The starting design is a 74-residue minibinder that lays its first helix across the strands and loops of its target, an MmcQ/YjbR family DNA-binding protein from Actinomycetes. The structures and binding effects described here are plausible, but all are computed rather than measured.

Target sequence: MSTWGDVERIALRLAGARRGSAPDGAPTVVVGRHPFARLRLGDEGREAVQFWSLDLDAGSALAAEHDVFFRVDTFAVKASVWAWLDRLDEQELAEILTDSWRARRGVR

Starting binder: SAEFFSPEDLVYVMFAEIVERFDAQGRLDRPVDEIVDAVLDEVAANPRLGDELRRHYPKHRRALRDWLKQYLAN

In the binder's opening loop, Phe4 and Phe5 meet a largely aromatic patch that includes target Phe70, Trp82 and Trp84. Helix 1 covers target Pro23, and its Glu20 and Asp23 pair with target Arg104 and Arg33, respectively. Helix 3 brings Trp67 against target residues Ser21 to Pro23. Each trial alters the reference, meaning the best binder so far.

## Trial 1: Ser1, Glu20 and Gln70

The substitutions are Ser1 to Trp, Glu20 to Thr and Gln70 to Thr. Ser1 and Gln70 only graze the target, whereas Glu20 hydrogen-bonds to target His34, rests on Pro35 and pairs with Arg104. This variant is thought to be far less able to bind, and it cannot be placed reliably. Losing the carboxylate is the likeliest cause, though that change is not isolated.

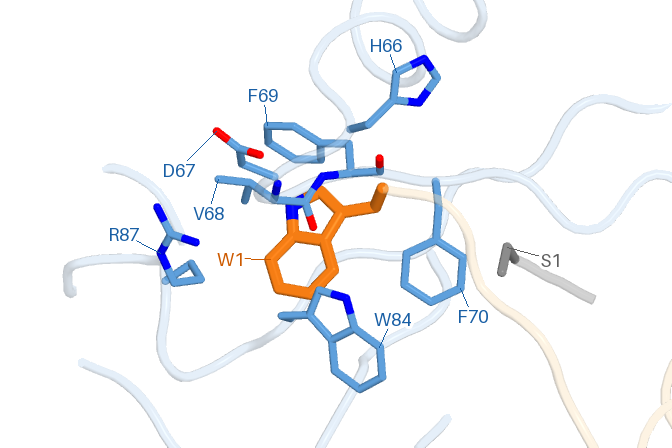
Ser1 to Trp, overlaid on the earlier pose near target Phe70 and Trp84, with the old side chain gray, the new one orange and target residues blue. Here and below, any dashes link polar atoms that lie close in one sampled model; the text follows the consensus of the predictions, so the two can differ.

## Trial 2: Asp9, Glu20 and Trp67

Next come Asp9 to Gln, Glu20 to Trp and Trp67 to Val. Asp9 sits near the like-charged target Asp24, Glu20 engages target His34 and Arg104, and Trp67 covers target Ala22 and Pro23. Binding probably deteriorates sharply. No dependable pose emerges, and a second loss involving Glu20 strengthens the suspicion that its charge matters.

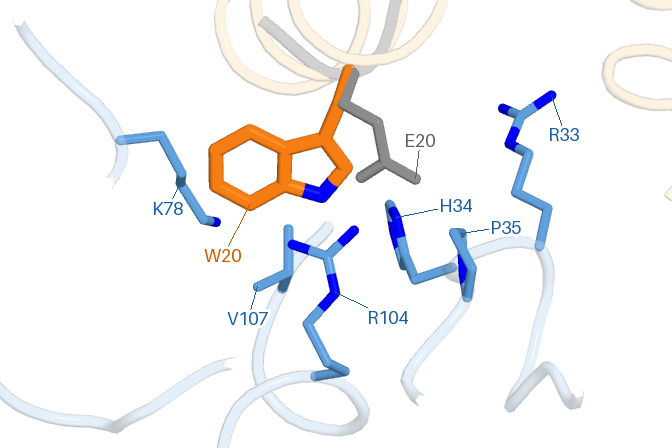
Glu20 to Trp, overlaid on the earlier pose near target His34, Pro35 and Arg104.

## Trial 3: Ser1 and Asn74

Ser1 to Val and Asn74 to Ser alter the binder's ends, where Ser1 brushes the target and Asn74 hydrogen-bonds to target Arg18. Predicted binding is about flat against the reference, so neither is kept. Val1 reaches target Thr74 while Ser74 gives up the hydrogen bond; these effects may be minor or may cancel.

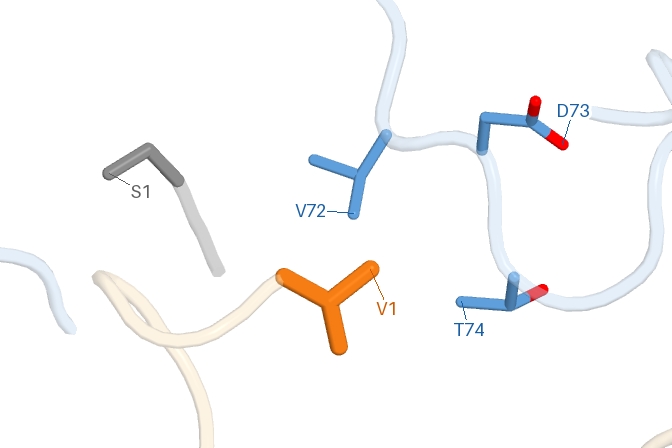
Ser1 to Val near target Val72 and Thr74, with the old binder overlaid on the new pose.

## Trial 4: Phe15

Phe15 to Arg replaces a helix 1 ring lying against target Pro23. What this does, in the prediction, is greatly reduce binding, leaving no reliable pose. A long, positively charged side chain may be poorly accommodated beside the nonpolar proline.

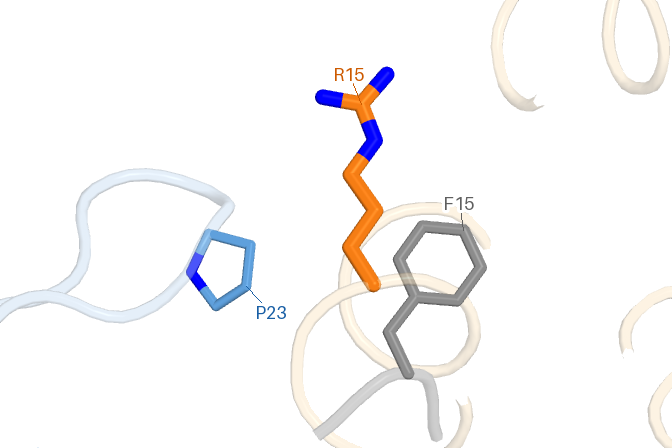
Phe15 to Arg beside target Pro23.

## Trial 5: Phe4

Phe4 to His changes the loop residue resting on target Trp84. The variant is thought to be better able to bind and becomes the reference. His4 keeps that contact and hydrogen-bonds to target Asp43 through both side chain and backbone. Histidine probably suits this spot because it offers a flat ring to the tryptophan and a polar group to the aspartate.

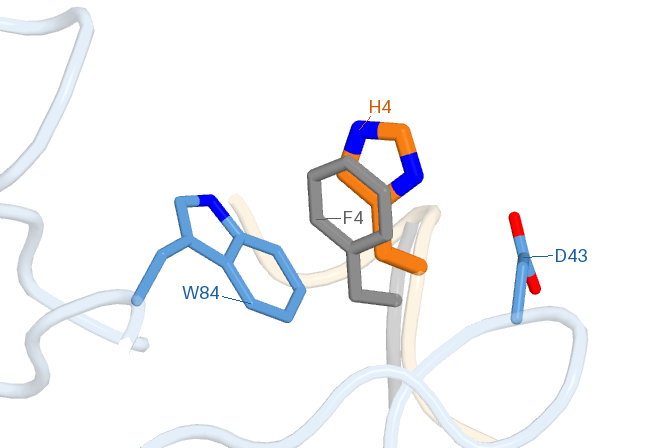
Phe4 to His beside target Asp43 and Trp84.

## Trial 6: Phe15

Phe15 to Gln puts a neutral amide in place of the ring on target Pro23. Binding probably deteriorates severely, and the binder has no trustworthy placement. In this particular sequence, the ring may help hold helix 1 in position.

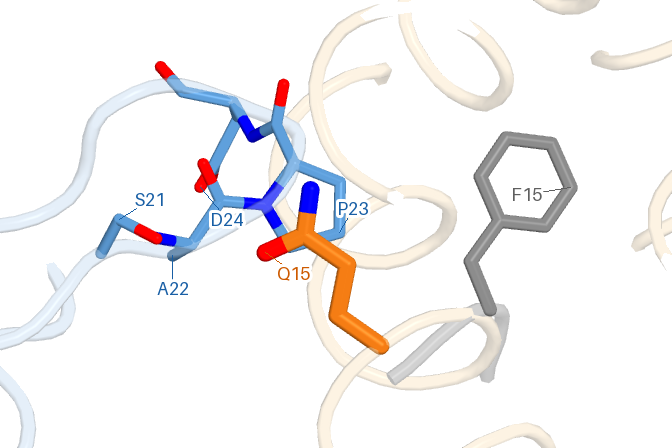
Phe15 to Gln, overlaid on the earlier pose near target Pro23 and Asp24.

## Trial 7: Ala2

Ala2 to Phe enlarges a loop residue that just reaches target Val72. Computed binding is roughly level with the reference, and Ala2 stays. The ring lies against target Val72 and Asp73, but binder Asn46 loses a hydrogen bond to the target Thr74 backbone, perhaps offsetting the gain.

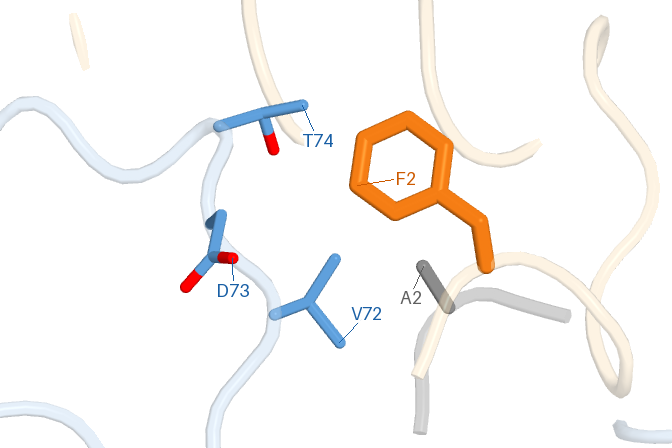
Ala2 to Phe near target Val72, Asp73 and Thr74.

## Trial 8: Phe5 and Arg48

Phe5 to Tyr comes with Arg48 to Leu. Phe5 nestles among target Arg40, Leu41, Gly42, Phe70, Trp82 and Trp84, while Arg48 hydrogen-bonds to the target Asp73 backbone. The pair's predicted effect is to reduce binding drastically, with no credible pose. The site around Phe5 may lack room or a partner for a hydroxyl, although Leu48 could also contribute.

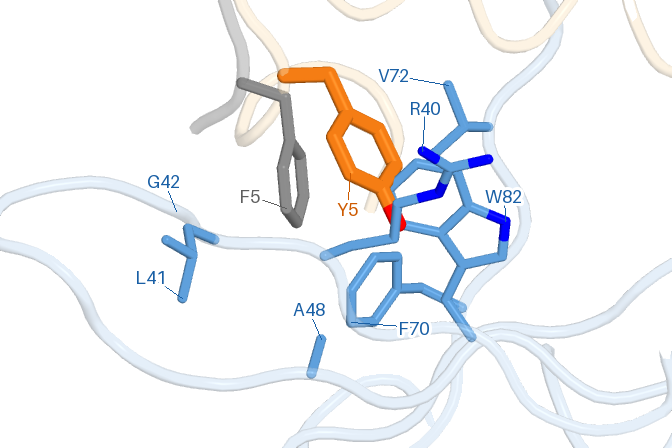
Phe5 to Tyr, overlaid on the earlier pose among target Arg40, Phe70 and Trp82.

## Trial 9: Asp23, Asp41 and Glu52

This trial combines Asp23 to Glu, Asp41 to Ala and Glu52 to Gln. Asp23 has a salt bridge to target Arg33 and a backbone hydrogen bond to target Arg108; the others, on helices 2 and 3, make no lasting contact. The variant is expected to bind better, and all three carry forward. Glu23 keeps the salt bridge, while binder Met14 gains contact with target Phe75. Longer reach or reduced negative charge might help, but no single substitution can take the credit.

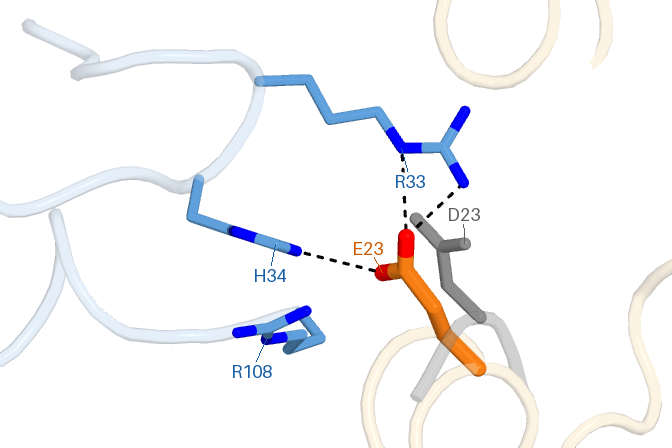
Asp23 to Glu near target Arg33, His34 and Arg108.

## Trial 10: Ser1, His4 and Gln70

The substitutions are Ser1 to Tyr, His4 to Lys and Gln70 to Ser. Ser1 touches target Phe70, His4 engages target Asp43 and Trp84, and Gln70 skims target Ser21. Binding probably deteriorates. Tyr1 still meets Phe70 and Ser70 loses touch, while Lys4 keeps only the backbone bond to Asp43. This suggests that a positive charge cannot replace histidine's ring and hydrogen-bond geometry.

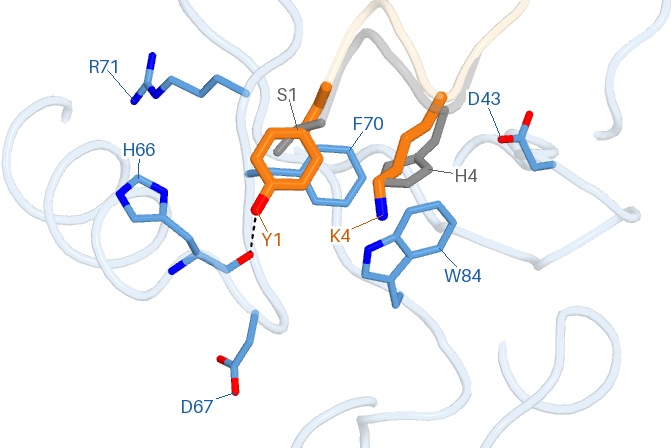
His4 to Lys and Ser1 to Tyr near target Asp43, Phe70 and Trp84.

## Trial 11: Glu17 and Pro31

Glu17 to Asp shortens a helix 1 residue that hydrogen-bonds to target Thr74 and leans on Phe75; Pro31 to Ser alters a loop outside the interface. Predicted binding is essentially flat, and neither is retained. Asp17 keeps the Phe75 contact without the hydrogen bond, which therefore seems dispensable here.

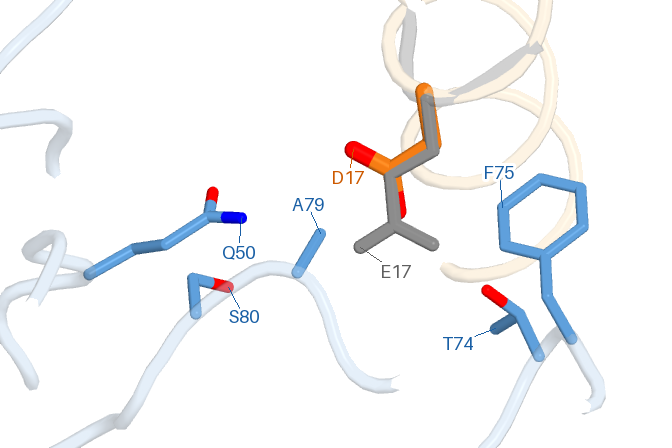
Glu17 to Asp near target Gln50, Thr74 and Phe75.

## Trial 12: Arg48 and Trp67

Arg48 to Glu and Trp67 to Lys replace side chains that hydrogen-bond to the target backbone at Asp73 and Ser21, respectively. What they do, in the model, is leave binding about as it was, so the reference stands. Glu48 makes no stable contact, Lys67 meets target Asp24, and the binder shifts, bringing its Val19 and Glu20 onto target Pro23. The new packing may compensate for the missing indole ring.

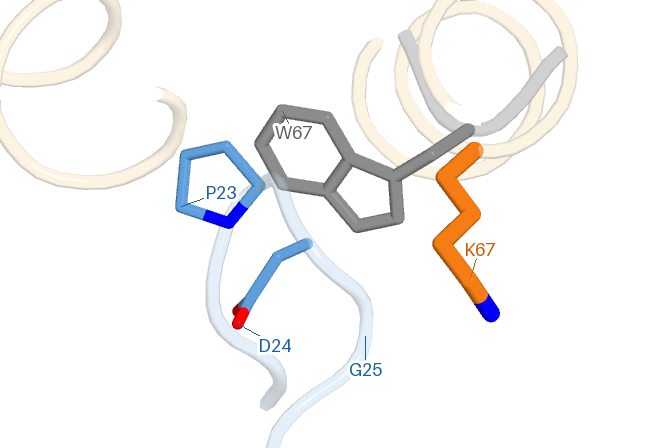
Trp67 to Lys near target Pro23 and Asp24, with the old binder overlaid on the new pose.

## Trial 13: Phe5 and Glu42

Phe5 to Thr removes the ring from the target's aromatic patch, and Glu42 to Arg reverses a helix 2 charge at the edge of target Phe75. The variant is thought to be much less able to bind, and its placement is uncertain. Threonine is plausibly too small and polar for the Phe5 site, though the charge reversal is not tested separately.

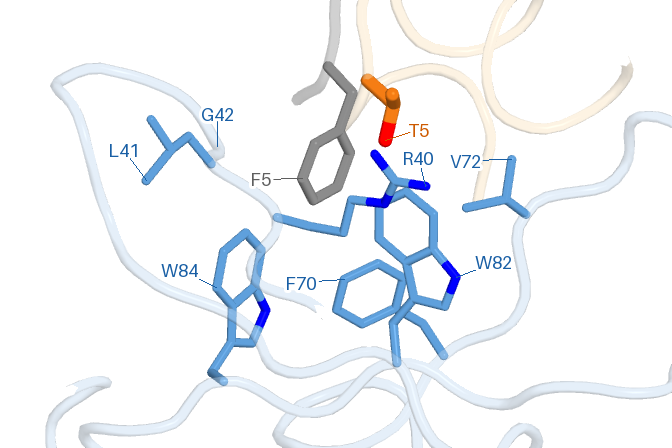
Phe5 to Thr among target Phe70, Trp82 and Trp84.

## Trial 14: Arg48

Arg48 to Ile changes only the loop residue bonded to the target Asp73 backbone. Binding probably persists unchanged, and Arg48 stays. Ile48 has no regular partner on the target, so the bond appears to add little. By inference, Tyr5 is the more likely cause of the loss in trial 8.

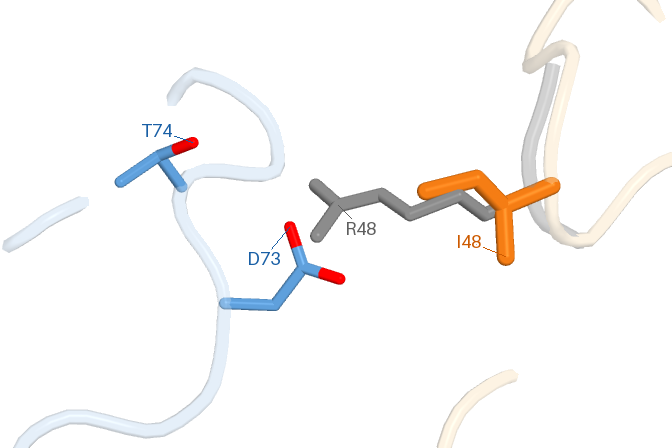
Arg48 to Ile near target Asp73 and Thr74.

## Trial 15: Ser1, Phe5 and Met14

Ser1 to Tyr, Phe5 to Leu and Met14 to Trp alter residues touching the target's Phe70, aromatic patch and Phe75, respectively. Predicted binding is far down against the reference. Trp14 gains a hydrogen bond to the target Asp73 backbone, but Tyr1 disengages and Leu5 loses target Leu41, Gly42, Phe70 and Trp84. Binder His4 also releases target Asp43, hinting that the Phe5 ring positions the whole opening loop.

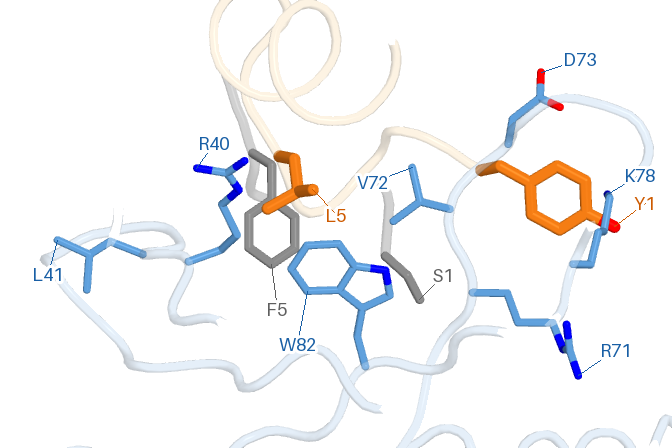
Phe5 to Leu and Ser1 to Tyr near target Arg40, Val72 and Trp82.

## Trial 16: Phe15 and Glu17

Phe15 to Gln and Glu17 to Asp now come together, replacing the ring on target Pro23 and the acid bonded to target Thr74. Their computed effect is to boost binding, and both enter the reference. Gln15 scarcely reaches Pro23 and Asp17 rests on target Phe75, contacts that do not explain the gain. Gln15 fares badly in trial 6 and Asp17 looks neutral in trial 11, so the difference may lie in their pairing or in the substitutions from trial 9.

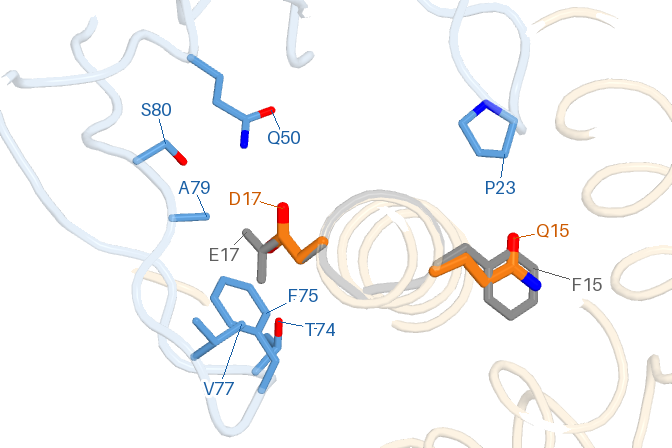
Glu17 to Asp and Phe15 to Gln near target Pro23, Thr74 and Phe75.

## Trial 17: Tyr71

Tyr71 to Trp enlarges a helix 3 ring lying against target Arg33. The variant is thought to be about as able to bind, and Tyr71 remains. Trp71 also lies on Arg33 and hydrogen-bonds to its backbone, so either ring seems to serve.

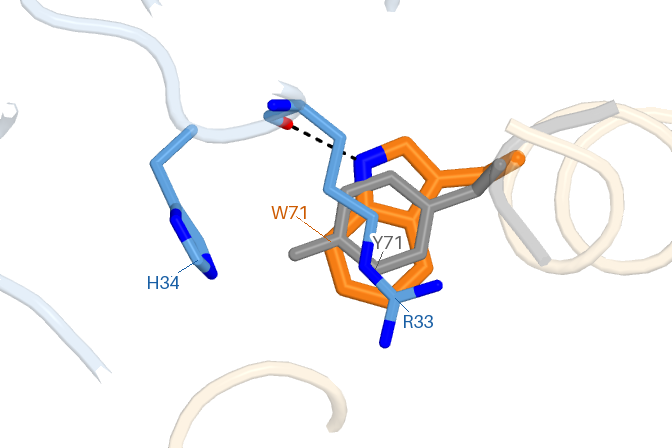
Tyr71 to Trp beside target Arg33 and His34.

## Trial 18: His4 and Trp67

His4 to Asn and Trp67 to Val remove two rings, one at target Asp43 and Trp84, the other along target Ser21 to Pro23. Binding probably deteriorates greatly. Asn4 still touches Trp84 but loses its bonds to Asp43, Val67 makes only glancing contact, and the pose shifts. Weakening both regions at once may be more than the interface can absorb.

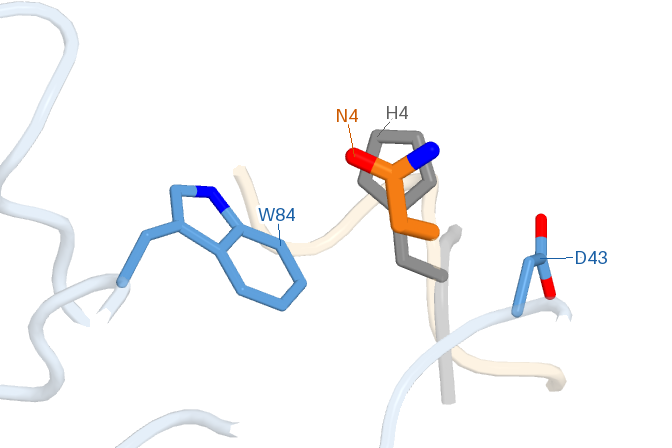
His4 to Asn beside target Asp43 and Trp84.

## Trial 19: Arg21 and Glu23

Arg21 to Val accompanies Glu23 to Asp, which restores the starting residue. Arg21 touches target Val77, while Glu23 engages target Arg33 and His34. Predicted binding is up against the reference, and both are kept. Asp23 retains the Arg33 salt bridge, and binder Val21, Ile18 and Glu42 settle against target Phe75. Better burial of that ring is a plausible reason, though the substitutions are not separated.

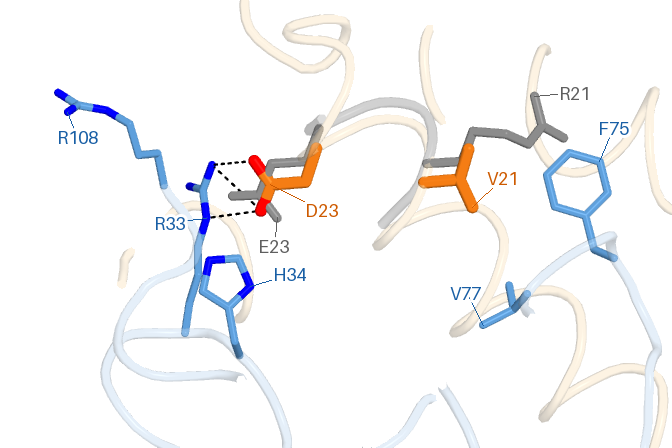
Glu23 to Asp and Arg21 to Val near target Arg33, Phe75 and Val77.

## What the predictions favor

The trial 19 variant is the best overall, with far better predicted binding than the start. It carries Phe4 to His, Phe15 to Gln, Glu17 to Asp, Arg21 to Val, Asp41 to Ala and Glu52 to Gln.

Final binder: SAEHFSPEDLVYVMQADIVEVFDAQGRLDRPVDEIVDAVLAEVAANPRLGDQLRRHYPKHRRALRDWLKQYLAN

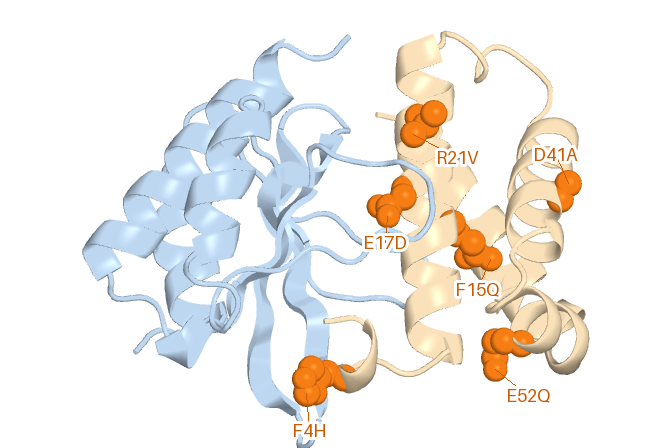
The final complex, with the target pale blue, the binder pale orange and side chains that differ from the start as orange spheres.

In the binder's opening loop, the predictions favor phenylalanine at position 5 for the target's aromatic patch and histidine at 4 to span target Asp43 and Trp84. Along helix 1, they favor glutamate at 20 for target His34 and Arg104, an acid at 23 for target Arg33, and nonpolar side chains at 14, 18 and 21 around target Phe75. On helix 3, tyrosine or tryptophan suits position 71, and Trp67 covers the target's Pro23 loop, although a variant with lysine there holds level in a shifted pose.

Binder positions 2, 48 and 74 appear tolerant, while glutamine at 15 is favored only in the later sequence containing Asp17. The predictions argue against arginine at 15 and, on evidence from combined substitutions, against replacing Phe5 or Glu20, putting lysine or asparagine at 4, or putting valine at 67.